Scientist: A phenylalanine juts from a target helix in the middle of this site, surrounded by leucines and tyrosines. The target is beta-1,6-N-acetylglucosaminyltransferase from Klebsiella pneumoniae, and the design is a 77-residue minibinder.

The target sequence is MKKIFCITCHKISNALSITVEYLSSFSENTILIHVDKKSKIEGFYNLLHFNKDNVVFIPDRIDVTWGTYSQIQASLNLFNKALEYDFDYLFYCQEMISHAYQMNKLMCN

The starting binder is MDEEEEDEEERREYFIMLEIILVMLVQTLFQMIREGVISRSRARRILESAGKKIEEYAKNGKDPESLRKEFEEILHR

Structure prediction before any mutation:
């Protein structure tokens, strides 16, 4: 069963690194990552397995300010990218939403 | 808490509601693709329309519950 994981982040963390390493170890999974435009992307490449075929960084990064449309635009960019892939289930991991939203949460941290 | 902090919190909550409604739509679109009810190109067009509608709501401070209902109507077509 093919799963796609849409992740938004602005800081690298051990939890993020461990989660992406685990999820990407299943070849049927695809990991889409939106890194806030304010963040330096190079550290994320090294830690989040940039060179794996199933880990994909969204090139159109948004400078996200919470409480503005920019957070919606970042999510739209992720979801538009996700439609390029053939998947059965989508999982969404966002710090602000994961607490208030009920979906398959096994992979949201 | 002063009025500026309350307004900022209300604005953050407003955008969280819009985000949740968007995520609910996206989950429904993938379910419909999986079931063969719509194509991926149709889902992309719906998502593009949804993005424009959310932007309209954000600019005008419209009630997120109305957005949820509009999305349900779009999905029934």
């Amino acid at each position: 069963m093919k799963k796609i994981f849409c992740i938004t982040c602005h800081k690298i963390s051990n939890a993020l690194s461990i989660t992406v390493e685990y999820l990407s170890s299943f070849s049927e999974n695809t990991i889409l990552i939106h890194v806030d435009k304010k963040s330096k992307i190079e550290g994320f490449y090294n830690l989040l397995h940039f060179n794996k075929d199933n880990v994909v960084f969204i090139p159109d990064r948004i400078d996200v300010t919470w409480g503005t449309y920019s957070q919606i635009q970042a999510s739209l960019n992720l979801f538009n990218k996700a439609l390029e892939y053939d998947f059965d289930y989508l999982f969404y991991c966002q710090e602000m939403i994961s607490h208030a939203y009920q979906m398959n949460k096994l992979m949201c941290n | 808490m002063d009025e500026e902090e309350e307004d900022e919190e209300e604005r953050r909550e407003y955008f969280i509601m819009l985000e949740i409604i968007l995520v609910m739509l996206v989950q429904t679109l993938f379910q419909m693709i999986r079931e063969g009810v719509i194509s991926r190109s149709r889902a992309r067009r719906i998502l593009e329309s949804a993005g424009k509608k959310i932007e309209e709501y954000a600019k005008n401070g419209k009630d997120p519950e109305s957005l949820r209902k509009e999305f349900e109507e779009i999905l029934h077509r």

Colleague: All structures and outcomes here are model predictions, so experiments might disagree. Two binder helices flank that phenylalanine, F79. The residues we discuss below 60 are the binder's, and those above are the target's.

Scientist: What do the swaps R34N and G51Y do?

Colleague: They bring a large predicted loss. On the first helix, N34 loses arginine's hydrogen bond to the target's D88 backbone. On the second, Y51 touches Y69 and L76 but lacks glycine's backbone bond to Y69. Either could matter, and the starting design remains the current lead.

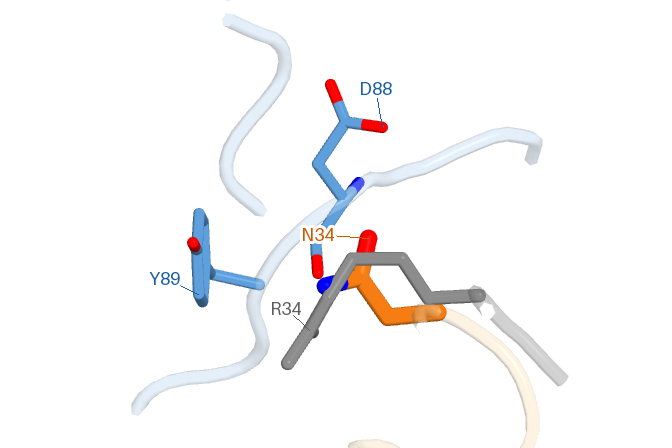
R34N near target D88 and Y89, with the old side chain gray, the new one orange and target residues blue. Only one of the repeated predictions is pictured each time, with dashes for its possible hydrogen bonds; the discussion ignores those that don't recur across predictions.

Scientist: And E19W, M24W and I54M?

Colleague: That step is predicted to be damaging. W19 keeps the hydrogen bond to S75 and reaches M103, but loses the bond to Y92. Nearby V23 leaves F79 and Y92, perhaps displaced by the bulky ring. M54 loses Y69, while position 24 has no lasting target contact either way.

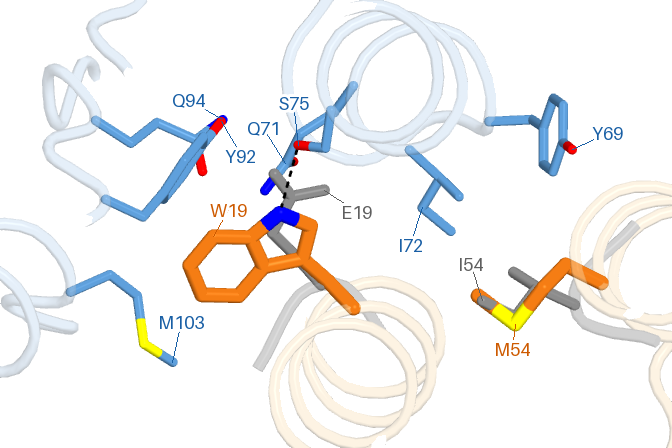
E19W and I54M with target Y69, I72, S75, Y92 and M103.

Scientist: What about I20L with R34Y?

Colleague: A predicted loss. Neither residue at 20 steadily touches the target. Y34 rests against D88 without bonding to its backbone, which suggests that arginine's flexible hydrogen-bond donor suits this loop better.

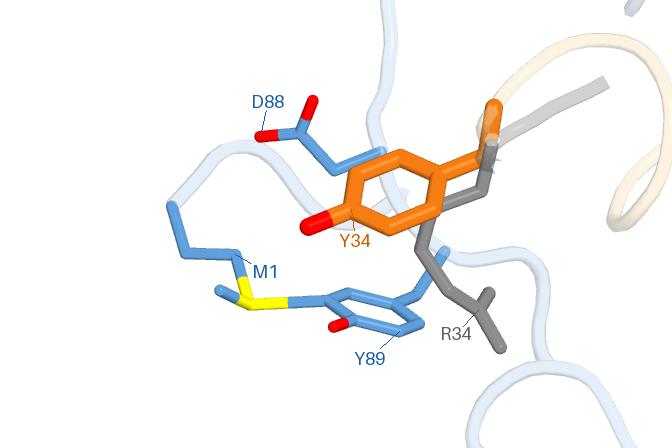
R34Y beside target D88 and Y89.

Scientist: How do R11F, F30Y and E55K fare?

Colleague: They are predicted to be very damaging. F11 loses arginine's hold on G67. Position 30 leaves the nonpolar patch of A82, L83 and L90 for D86 and F87, possibly because its new hydroxyl needs a polar partner. K55 still lies against Y69.

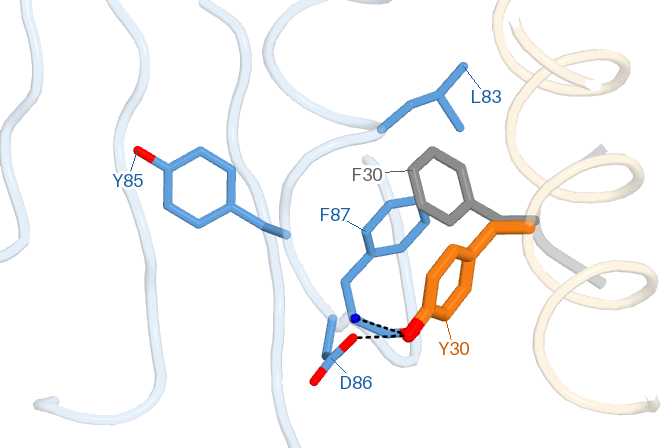
F30Y near target L83, D86 and F87, with the old binder laid onto the new pose.

Scientist: Suppose the swaps are L47Y and I54M?

Colleague: The predicted loss is large. Y47 keeps leucine's contacts with L76, F79 and N80, adding L83 and hydrogen bonds to F79 and N80. Meanwhile M54 loses Y69 and F30 loses A82. With so much gained, the contacts don't readily explain the size of the drop.

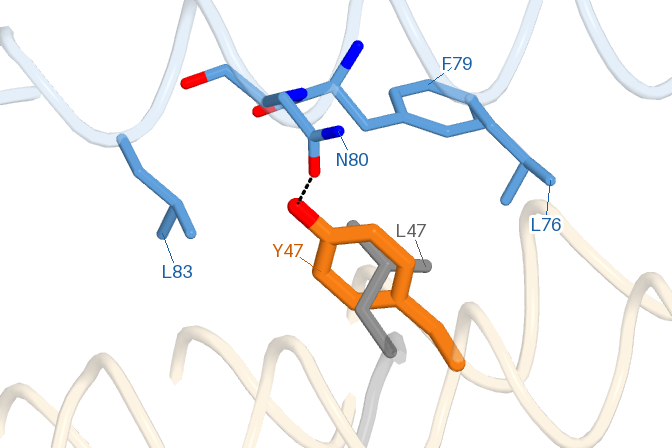
L47Y among target L76, F79, N80 and L83.

Scientist: What happens with R12M, F15L and R34Y?

Colleague: Another large predicted loss. M12 settles against W66, G67 and Y101, where arginine only grazed G67. However, the smaller L15 no longer reaches Y69, I54 loses it too, and Y34 again lacks the D88 backbone bond. These effects can't be separated.

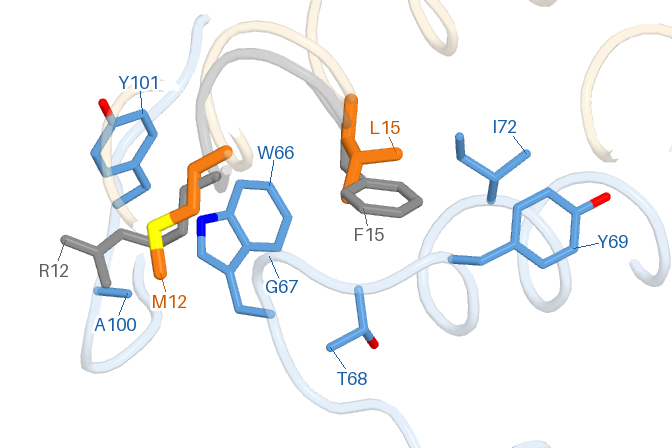
F15L and R12M with target W66, G67, T68, Y69 and Y101.

Scientist: And R40L, A43F and L47F, all on the second helix?

Colleague: Together they are predicted to be severely damaging. Leucine's side chain cannot replace R40's hydrogen bonds to the L83 and Y85 backbone or its salt bridge with D86. F43 leans on L83, while F47 keeps L76 and F79 but loses N80. R44's bond to N80 goes too, so lost polar anchoring is a plausible cause.

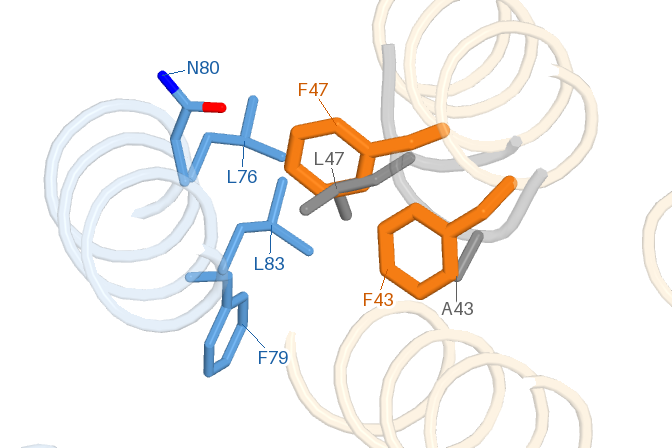
L47F and A43F against target L76, F79, N80 and L83.

Scientist: What comes of R11Q, R44S and I54T?

Colleague: A predicted loss. Q11 preserves the G67 backbone bond, but serine seems too short to replace R44's bond to N80 or its packing against L83. T54 keeps I72 and loses Y69, and L22 slips off F79.

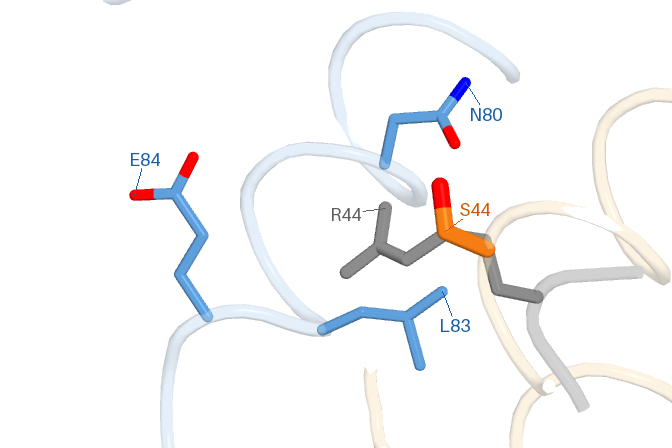
R44S near target N80, L83 and E84.

Scientist: How about R11H, Q27H and R44M?

Colleague: This step gives a large predicted loss. The original side chains bond to the target backbone at G67, L90 and N80, respectively. Replacing them together may leave the binder poorly anchored, but its placement is too uncertain to describe new contacts.

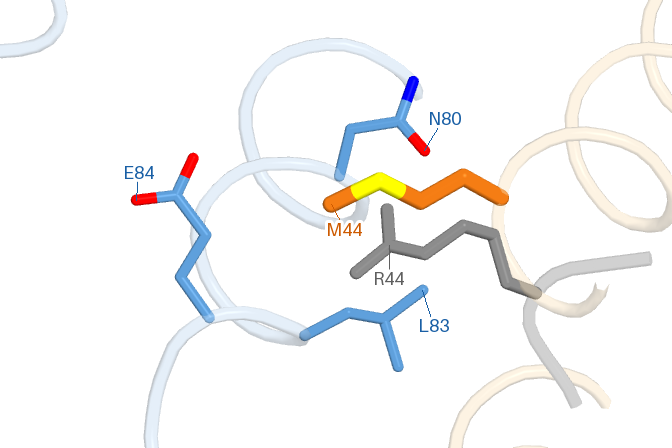
R44M with target N80, L83 and E84.

Scientist: What about I16T, E19N and E55R?

Colleague: A predicted gain, and all three carry forward into the current lead. N19 keeps glutamate's contact with I72 and bonds to S75 and Y92, perhaps without the cost of partly burying a charge. Position 16 stays peripheral and 55 stays against Y69. Elsewhere, R12 reaches W66 and Q27 bonds to the N109 backbone. No single swap can take the credit.

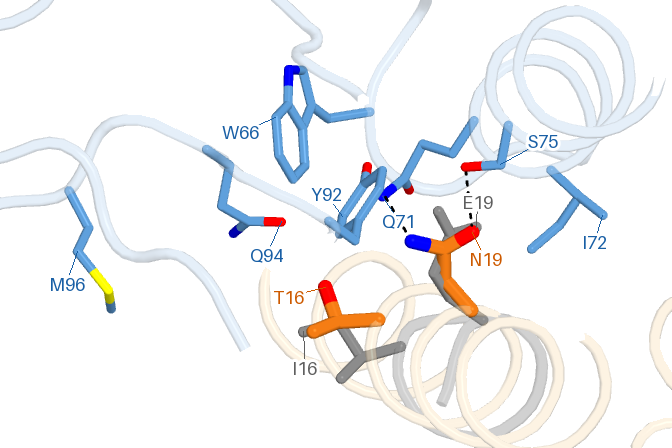
E19N and I16T with target W66, Q71, I72, S75 and Y92.

Scientist: And R40K with A43G?

Colleague: The pair is predicted to be tolerated, with little change, and isn't kept. Lysine, also long and positive, reproduces the L83 and Y85 backbone bonds and the D86 salt bridge. G43 gives up only a faint touch on L83, though Q27 loses its N109 bond.

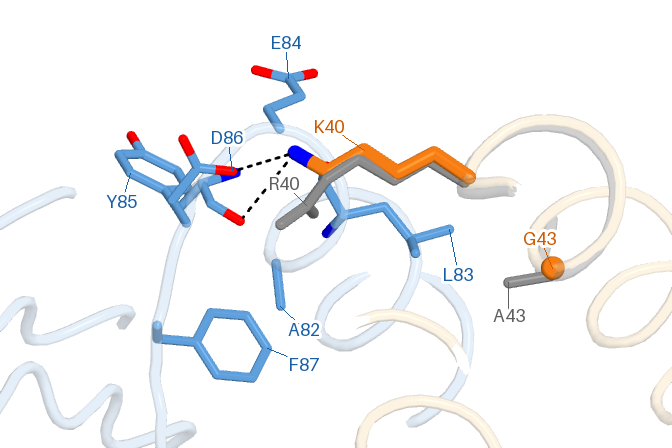
R40K and A43G beside target L83, Y85 and D86.

Scientist: What do R11Q, V23A and L47N do?

Colleague: They are predicted to be highly damaging. Q11 touches G67 and A23 still meets F79 and Y92, but Q27 loses both backbone bonds. N47 trades leucine's packing against L76, F79 and N80 for a hydrogen bond to N80, probably a poor exchange on such a greasy surface.

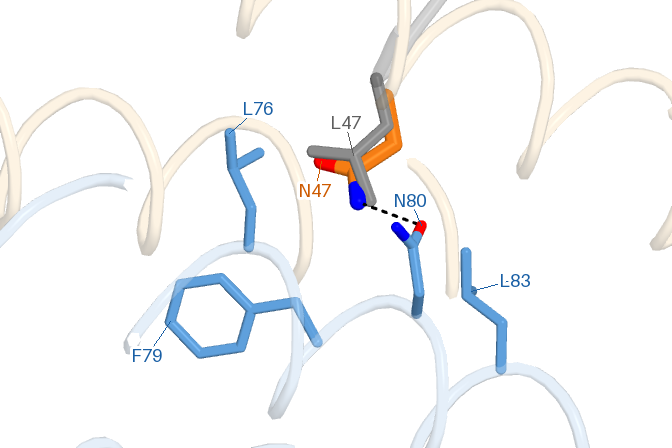
L47N among target L76, F79, N80 and L83.

Scientist: How does R12W with L22F compare?

Colleague: It shows a large predicted loss. W12 keeps W66 and exchanges G67 for M96. F22 adds I72 and S75 to leucine's L76 and F79. The rings may be too bulky, but the contacts alone don't explain the result.

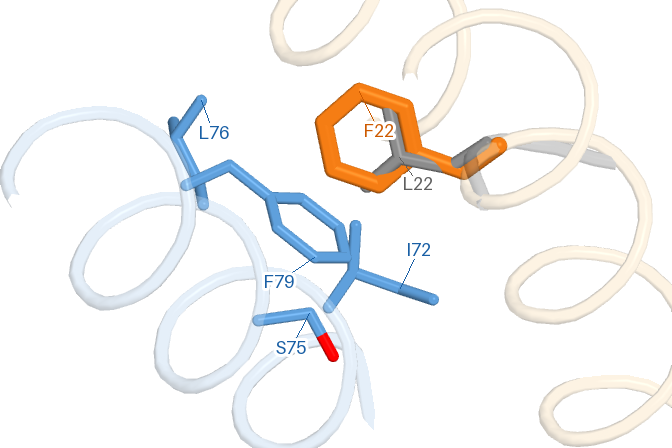
L22F against target I72, S75, L76 and F79.

Scientist: And R12I with V26A?

Colleague: That step is predicted to be advantageous, so both swaps join the current lead. I12 covers W66 and G67 as arginine did, without the charge, and R11 regains its G67 backbone bond. A26 keeps F79 while giving up L90, and L47 loses N80. Smaller side chains may let the helix settle better, though neither swap appears alone.

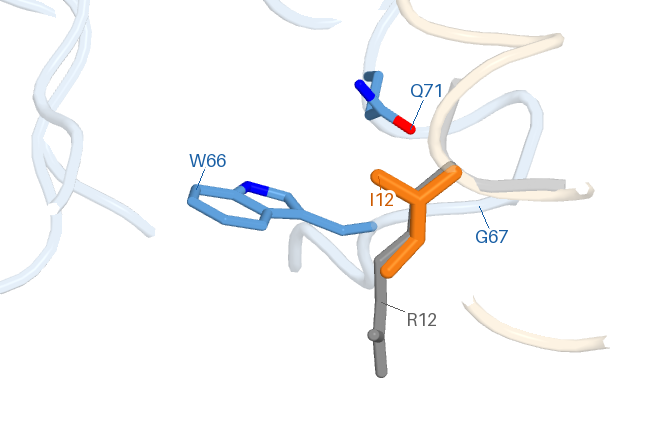
R12I beside target W66, G67 and Q71.

Scientist: What follows from N19I, R40I and R44W?

Colleague: A large predicted loss. All three still touch the target, but their hydrogen bonds vanish: from 19 to S75 and Y92, from 40 to L83 and Y85, and from 44 to N80. V23 and L47 also leave F79. Nonpolar contact apparently doesn't compensate.

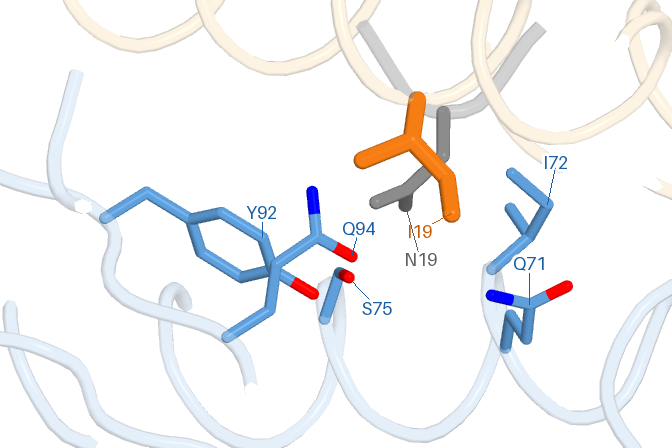
N19I with target Q71, I72, S75 and Y92.

Scientist: What about L22D, A26E and R34A?

Colleague: They are predicted to be strongly damaging. D22 loses leucine's packing against L76 and F79, and E26 puts a carboxylate against F79, where shedding water is probably costly. A34 touches F87 and D88 without the backbone bond. N19's bond to Y92 and both of Q27's also disappear.

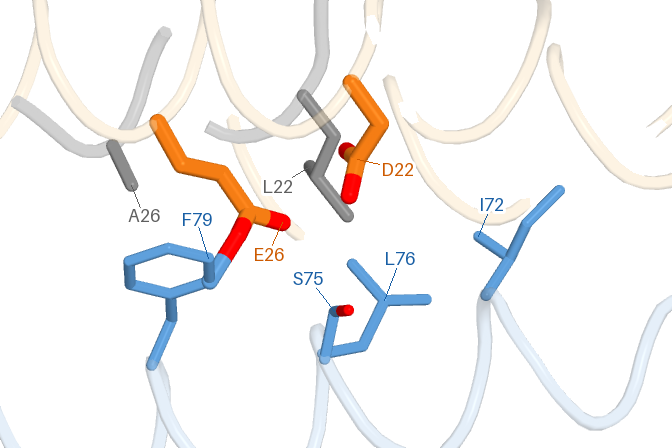
L22D and A26E near target I72, S75, L76 and F79.

Scientist: And F15V, F30M and R44Y?

Colleague: These are predicted to be tolerated, roughly matching the current lead without replacing it. V15 keeps G67 and shifts from T68 and Y69 to Q71 and I72. M30 loses A82 but retains L83, F87 and L90, while Y44 preserves the N80 backbone bond. R34 trades its D88 backbone bond for a salt bridge. Keeping similar kinds of interaction may explain the tie.

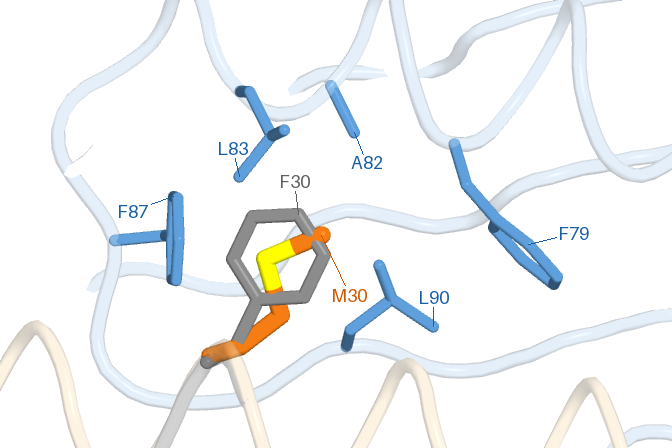
F30M among target F79, A82, L83, F87 and L90.

Scientist: Which design comes out best overall?

Colleague: The one carrying R12I, I16T, E19N, V26A and E55R, a predicted gain over the start with a confidently modelled interface.

Its sequence is MDEEEEDEEERIEYFTMLNIILVMLAQTLFQMIREGVISRSRARRILESAGKKIREYAKNGKDPESLRKEFEEILHR

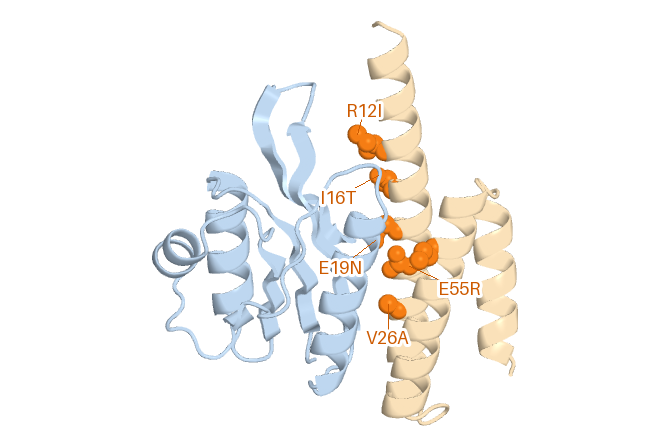
The final complex, with the target pale blue, the binder pale orange and side chains that differ from the start as orange spheres.

Scientist: So what does this target want from a binder?

Colleague: The predictions favor a nonpolar center of modest bulk, with L22, V23, A26 and L47 around the target's F79, and phenylalanine or methionine at 30 beside L83 and L90. At one end, I12 and F15 cover the stretch from W66 to Y69, with G51, I54 and R55 also meeting Y69.

Around that center, they favor hydrogen bonds: a neutral N19 for S75 and Y92, and donors to the target backbone from R11, Q27, R34, arginine or lysine at 40, and arginine or tyrosine at 44. They disfavor designs with aromatic or polar replacements at 22 and 47, acids near F79, or greasy groups that remove those bonds. Since every step combines swaps, each positional preference remains an inference.